# Nanobody design against regX3

The target is sensory transduction protein regX3 from a Lachnospiraceae bacterium.

Target sequence: MELISRVKALLRRTKDMVETPVLTSGSIEVDTEKRIVTVNGAVCELTFKEFELLKMLLINQGIVLSRNKIMDQVWGFDYEGESRTVDMHIKTLRQKLGEGGGAIKTVRNVGYVMGR

Starting nanobody, numbered sequentially along the chain: DVQLVESGGGLVNPGGSLRLSCAASGRITSNNYMGWFRQAPGKEREFVVAIDRSGSSYDAVSLEGRFTISRDNAKNTVYLQINSLRPEDTAVYYCASREGDPDVIDIDPDAYAYWGQGTLVTVSS

Modelled complex:
Amino acid sequence: MELISRVKALLRRTKDMVETPVLTSGSIEVDTEKRIVTVNGAVCELTFKEFELLKMLLINQGIVLSRNKIMDQVWGFDYEGESRTVDMHIKTLRQKLGEGGGAIKTVRNVGYVMGR
Amino acid sequence: DVQLVESGGGLVNPGGSLRLSCAASGRITSNNYMGWFRQAPGKEREFVVAIDRSGSSYDAVSLEGRFTISRDNAKNTVYLQINSLRPEDTAVYYCASREGDPDVIDIDPDAYAYWGQGTLVTVSS
Repeated sequence: MELISRVKALLRRTKDMVETPVLTSGSIEVDTEKRIVTVNGAVCELTFKEFELLKMLLINQGIVLSRNKIMDQVWGFDYEGESRTVDMHIKTLRQKLGEGGGAIKTVRNVGYVMGR
Repeated sequence: DVQLVESGGGLVNPGGSLRLSCAASGRITSNNYMGWFRQAPGKEREFVVAIDRSGSSYDAVSLEGRFTISRDNAKNTVYLQINSLRPEDTAVYYCASREGDPDVIDIDPDAYAYWGQGTLVTVSS
């Protein structure tokens, strides 16, 4: 309910109808409106899917997300690819985030979580 | 040589709160992952929440943020704060510990080497 209320407040009928927050975890900072990611102040270039994956992890910080839930939310329920696509994107995302990638934890046999 | 002792369980009304404690021996809270699991009658032991060496916590999504873990390294103790209690939260709550890769979290009870004896939480229906 709380998240739904926040989404409704951000969805207004204007040119900038979505007021998207800056999301943070340690040295990682994500401007969701401008789609800019920095790690320790340095710009980190991500693909569209890598960005959406990072955004999902930050919105759900502290909550364990299954591979299937990540697939459904980032790629959609009608995505024809394999679930190992999530693992491959997590690997690349961790590499691009450098030391910041340590915030993304593997939950064995389940999926992933961003701590804090 | 690792001992975990839970306390704080009891009977509570729906909507109430409890704080459980897990006193640990040795170098367990600062060097190990610590977690809380629970087992309702007739069900398997299930993951509730964990805290890693850095103090970051991770919880099961089904618990809707009602369960918060914290740690006091000076007392070698972890805590579980349970809010907005429901009858379905009735269970024996266990403190557990594992050593492992700091980048990998396990929610499988079989991955945890050390267990307390449990403390019963009963939420009246």

All structures and binding changes here are computed predictions, unconfirmed by measurement.

1. For the P102E variant, predicted binding stays about the same. Glutamate replaces a rigid proline in CDR3, but the model cannot reliably place the binder on the target with either residue. The starting design remains the parent.

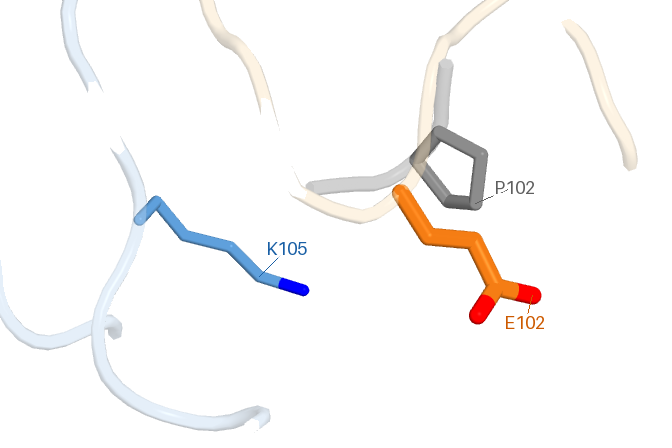
P102E near target Lys105, with the old side chain gray, the new one orange and target residues blue. Only one of the repeated predictions is pictured each time, with dashes for its possible hydrogen bonds; the text follows the consensus of the predictions, so the two can differ.

2. With D103Q, the binder is predicted to hold the target about as firmly. The longer, neutral residue in CDR3 makes a backbone-to-backbone hydrogen bond with target Thr106, where the parent has no dependable pose. That brings no clear gain, and the parent stays.

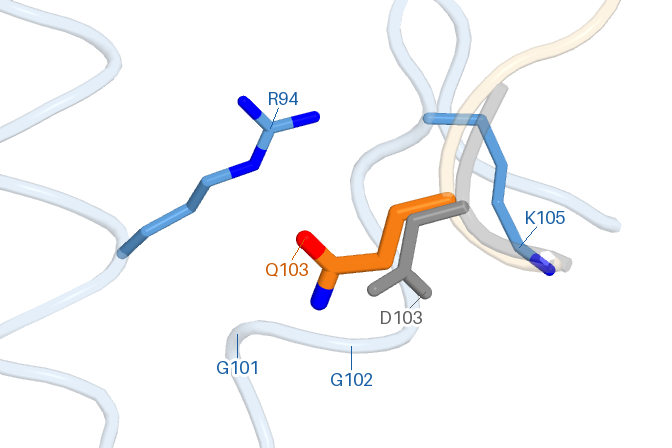
D103Q with target Arg94, Gly101, Gly102 and Lys105.

3. The S57Q, Y58W and D106E variant looks like a step backward in predicted binding. Two CDR2 side chains and one in CDR3 grow larger. Neither parent nor variant docks convincingly, so contacts cannot explain the decline, and the changes are dropped.

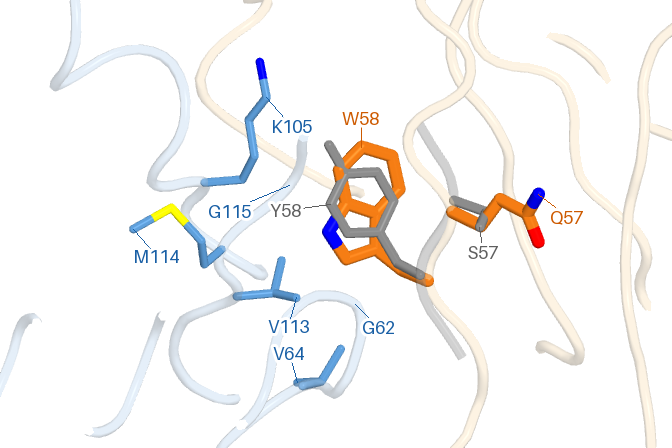
Y58W and S57Q with target Val64, Lys105, Val113 and Gly115.

4. Introduce D103Q and V104W, and predicted binding declines. The pose remains uncertain. D103Q alone is neutral, which suggests that the bulky tryptophan suits this stretch of CDR3 poorly, at least beside Gln103. Neither change is kept.

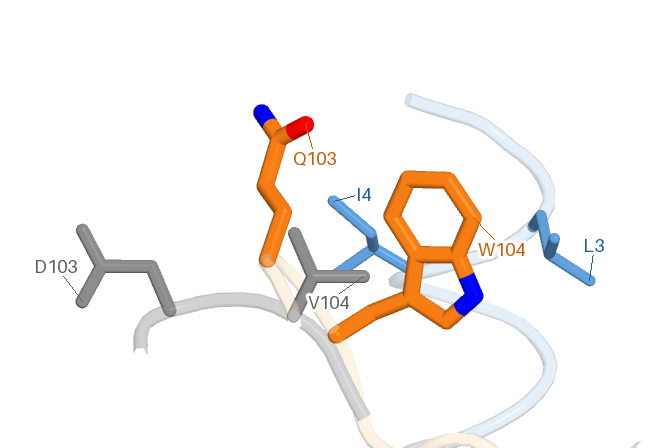
V104W and D103Q near target Leu3 and Ile4, with the old binder laid onto the new pose.

5. Combining D59E, D103Q and I105L greatly strengthens predicted binding, and a defined interface appears. In CDR2, Glu59 pairs its backbone with target Gly62 and Val64 and rests against Ile63. In CDR3, Gln103 hydrogen-bonds to target Lys105 and pairs with the Thr106 backbone, while Leu105 pairs with target Thr106 and Arg108 and packs against Val107.

CDR3 thus appears to run along a target strand, as if extending a sheet. Since D103Q alone gives no gain, one or both of its partners are probably needed. This variant becomes the parent.

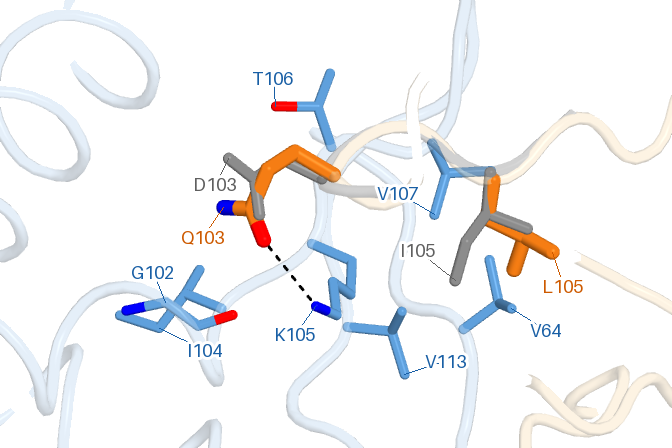
I105L and D103Q with target Val64, Lys105, Thr106, Val107 and Val113.

6. For the E59P and L105I variant, predicted binding falls sharply. The reliable pose disappears, along with the backbone pairing at both positions. Proline lacks the amide hydrogen that such pairing can require, and isoleucine may fit against target Val107 less well than leucine. Either could be responsible, and both are dropped.

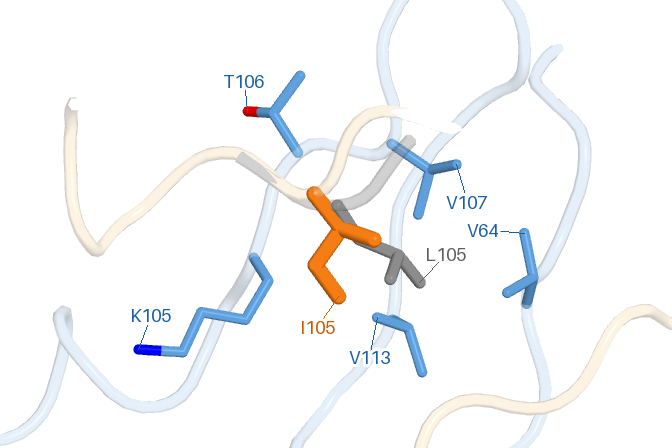
L105I with target Val64, Thr106, Val107 and Val113.

7. With S57R and I107A, the binder is predicted to hold the target much less firmly. Arg57 keeps the backbone bond to target Arg116 but brings a like charge close to it. Ala107 in CDR3 loses isoleucine's hydrophobic contact with target Val107 and Val110, and binder Gln103 loses its bond to target Lys105. Repulsion and lost packing are both plausible costs. The parent stays.

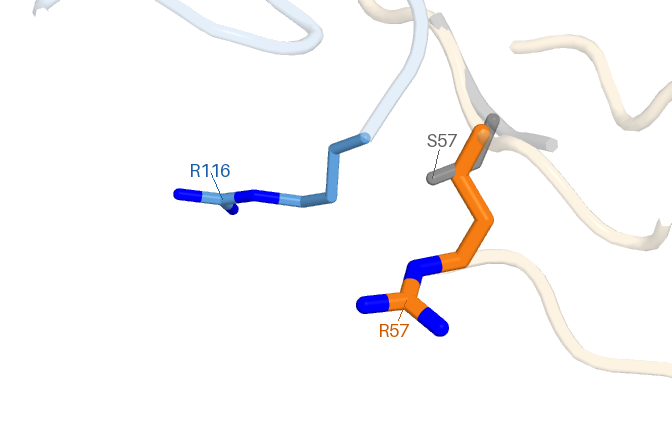
S57R beside target Arg116.

8. The S57T and P102E variant looks like an improvement in predicted binding. Thr57 preserves the backbone bond to target Arg116 without adding charge. Where Pro102 only grazes target Lys105, Glu102 makes a backbone hydrogen bond to it, although binder Gln103 gives up its own bond to that lysine. An acidic residue may suit this basic neighborhood, but the two changes are not separated on this parent. Both pass into the new parent.

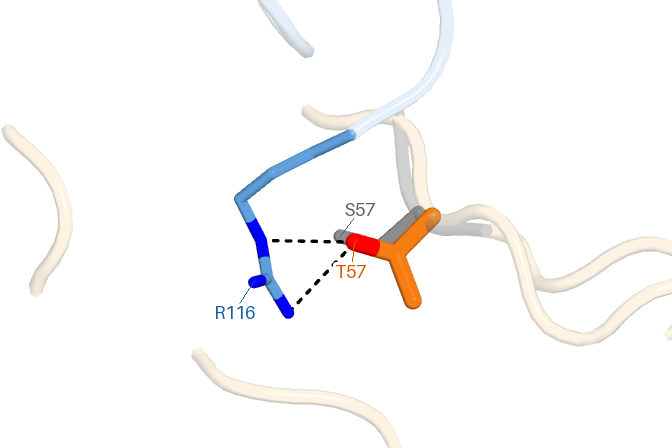
S57T beside target Arg116.

9. Introduce E59S, Q103N and D106W, and predicted binding drops steeply. The shorter Ser59 and Asn103 keep their backbone bonds, but Ser59 no longer packs against target Ile63. Trp106 still touches target Arg108 but cannot form aspartate's salt bridge. Binder Leu105 also loses its bond to Arg108, and binder Ile107 leaves target Val110. Both loops seem to loosen, and the variant is set aside.

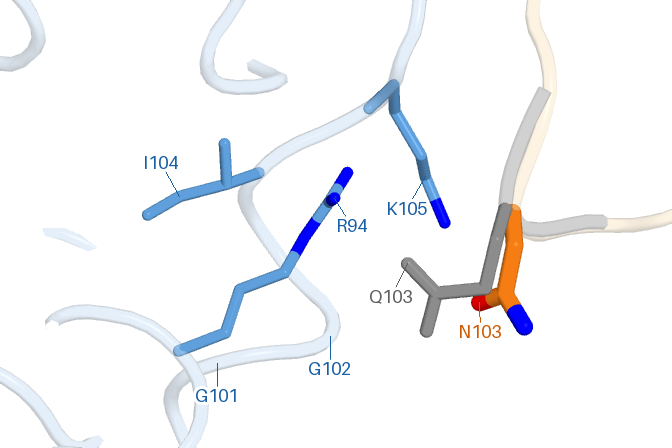
Q103N with target Arg94, Gly102, Ile104 and Lys105.

10. Together, S56I and Y58W greatly weaken predicted binding. In CDR2, Ile56 adds target Ala103 to serine's contact with Gly115, and Trp58 covers target Lys105, Val113 and Gly115 as tyrosine does. Binder Asp52 gains a salt bridge to target Lys105, and binder Gln103 reaches target Arg94.

However, binder Glu59 loses all its contacts with target Gly62, Ile63 and Val64. The added bulk may displace CDR2 at a cost the new contacts cannot repay. The parent stays.

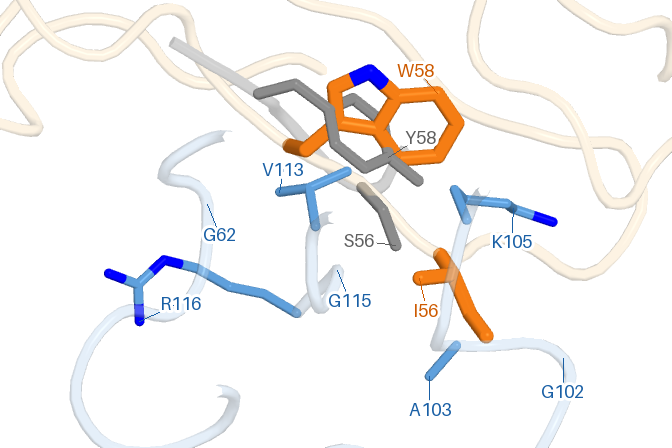
Y58W and S56I with target Ala103, Lys105, Val113 and Gly115.

11. For the Y112F variant, predicted binding weakens. The change removes a hydroxyl in CDR3, but neither residue touches the target consistently, so the contacts offer no explanation. Tyr112 is retained.

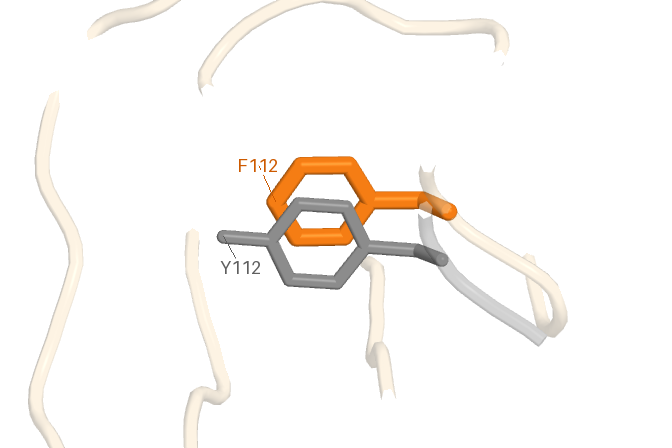
Y112F, with no target residue close enough to draw.

12. With S56T, the binder is predicted to hold the target far less firmly. Threonine keeps the contact with target Gly115 and adds one with Arg116, so no lost contact accounts for this. Like the earlier isoleucine, it branches next to the backbone, which may be awkward this close to the target's main chain. Ser56 stays.

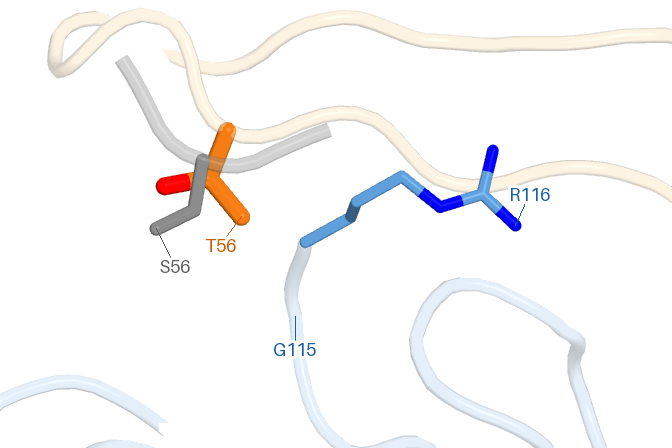
S56T beside target Gly115 and Arg116.

13. The V104S variant looks like a large step backward in predicted binding. Valine packs against target Arg108, whereas serine only brushes target Lys105 and Thr106. Binder Leu105 also loses its backbone bond to Arg108, and binder Asp106 its packing there. Valine's nonpolar, strand-favoring side chain probably steadies this whole segment, and it is retained.

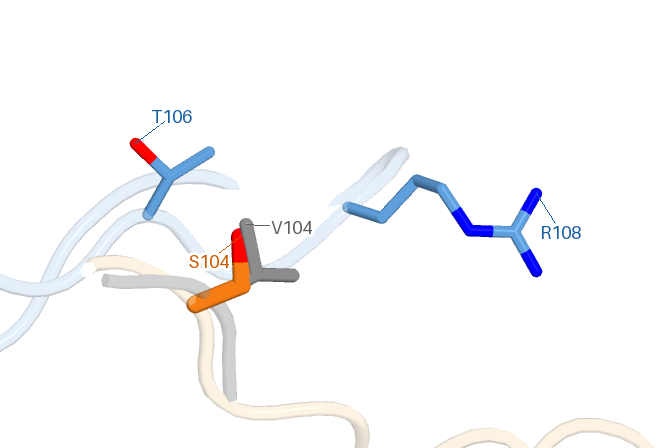
V104S with target Thr106 and Arg108.

14. Introduce D110N, and predicted binding barely shifts. This CDR3 position has no lasting target contact, whether charged or neutral. A salt bridge appears between binder Glu59 and target Arg116 without evident benefit, and the parent stays.

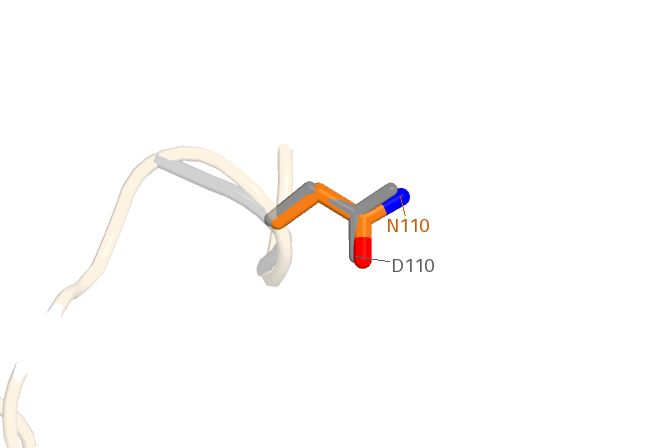
D110N, with no target residue close enough to draw.

15. Combining Y33V, T57L and Y58S greatly weakens predicted binding, and the binder can no longer be placed reliably. In the parent, Tyr33 in CDR1 skims target Lys105, Thr57 bonds to the Arg116 backbone, and Tyr58 lies across target Lys105, Val113 and Gly115. Losing the broad Tyr58 ring is a plausible cause, though it is not tested alone. All three changes are dropped.

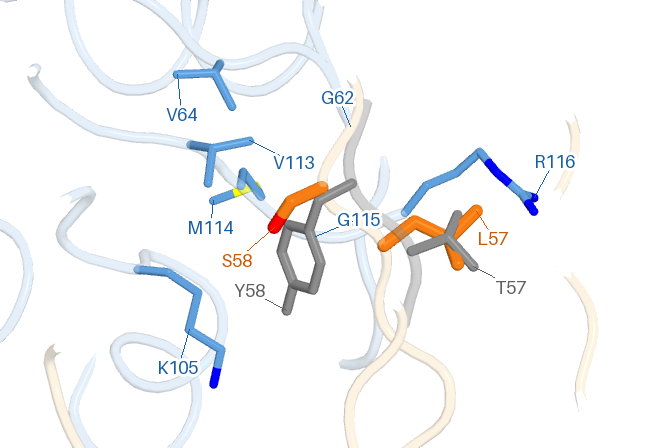
Y58S and T57L with target Lys105, Val113, Gly115 and Arg116, the variant laid onto the parent's pose.

16. For the Y33W variant, predicted binding grows stronger. Tryptophan gives up tyrosine's faint touch on target Lys105 and makes no persistent target contact itself, but binder Asp52 gains a salt bridge to that lysine. The larger ring may act indirectly by helping to position Asp52. The change is kept.

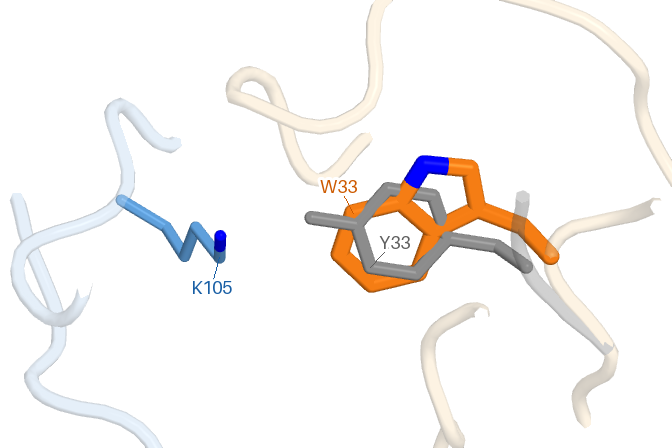
Y33W near target Lys105.

This last variant is the best design overall, carrying Y33W, S57T, D59E, P102E, D103Q and I105L. It has a confidently modelled interface and is predicted to bind far better than the start.

Final sequence: DVQLVESGGGLVNPGGSLRLSCAASGRITSNNWMGWFRQAPGKEREFVVAIDRSGSTYEAVSLEGRFTISRDNAKNTVYLQINSLRPEDTAVYYCASREGDEQVLDIDPDAYAYWGQGTLVTVSS

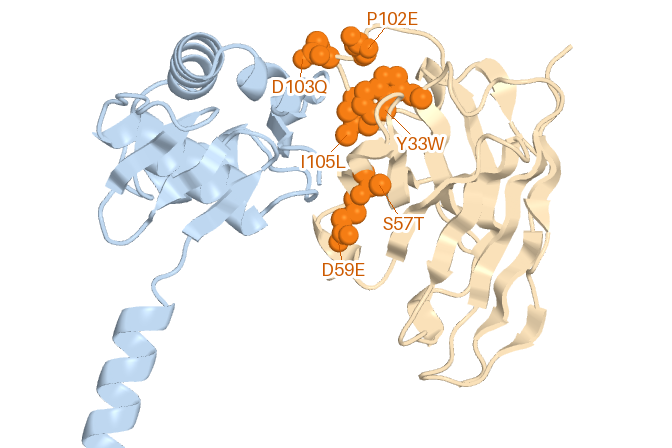
The final complex, with the target pale blue, the binder pale orange and side chains that differ from the start as orange spheres.

The predictions favor a binder that pairs backbone to backbone with this target through two loops. In CDR3, Gln103 and Leu105 follow target Thr106 to Arg108. Medium-sized hydrophobic side chains support them, with Val104 against target Arg108, Leu105 against Val107, and Ile107 against Val107 and Val110. In CDR2, Thr57 pairs with target Arg116 and Glu59 with Gly62 and Val64, while Glu59 and framework Val61 pack against target Ile63. A small Ser56 and an aromatic Tyr58 suit the surface around target Gly115.

Acidic side chains suit the target's basic ones: Asp52 meets Lys105 and Asp106 meets Arg108. Glu102 also contacts Lys105, and tryptophan is favored at binder position 33, apparently in a supporting role.

The clearest changes to avoid are threonine at binder position 56, serine at 104 and phenylalanine at 112. Combined changes also argue, less firmly, against arginine at 57, a much smaller or larger side chain at 58, proline at 59, tryptophan at 104 or 106, isoleucine at 105 and alanine at 107.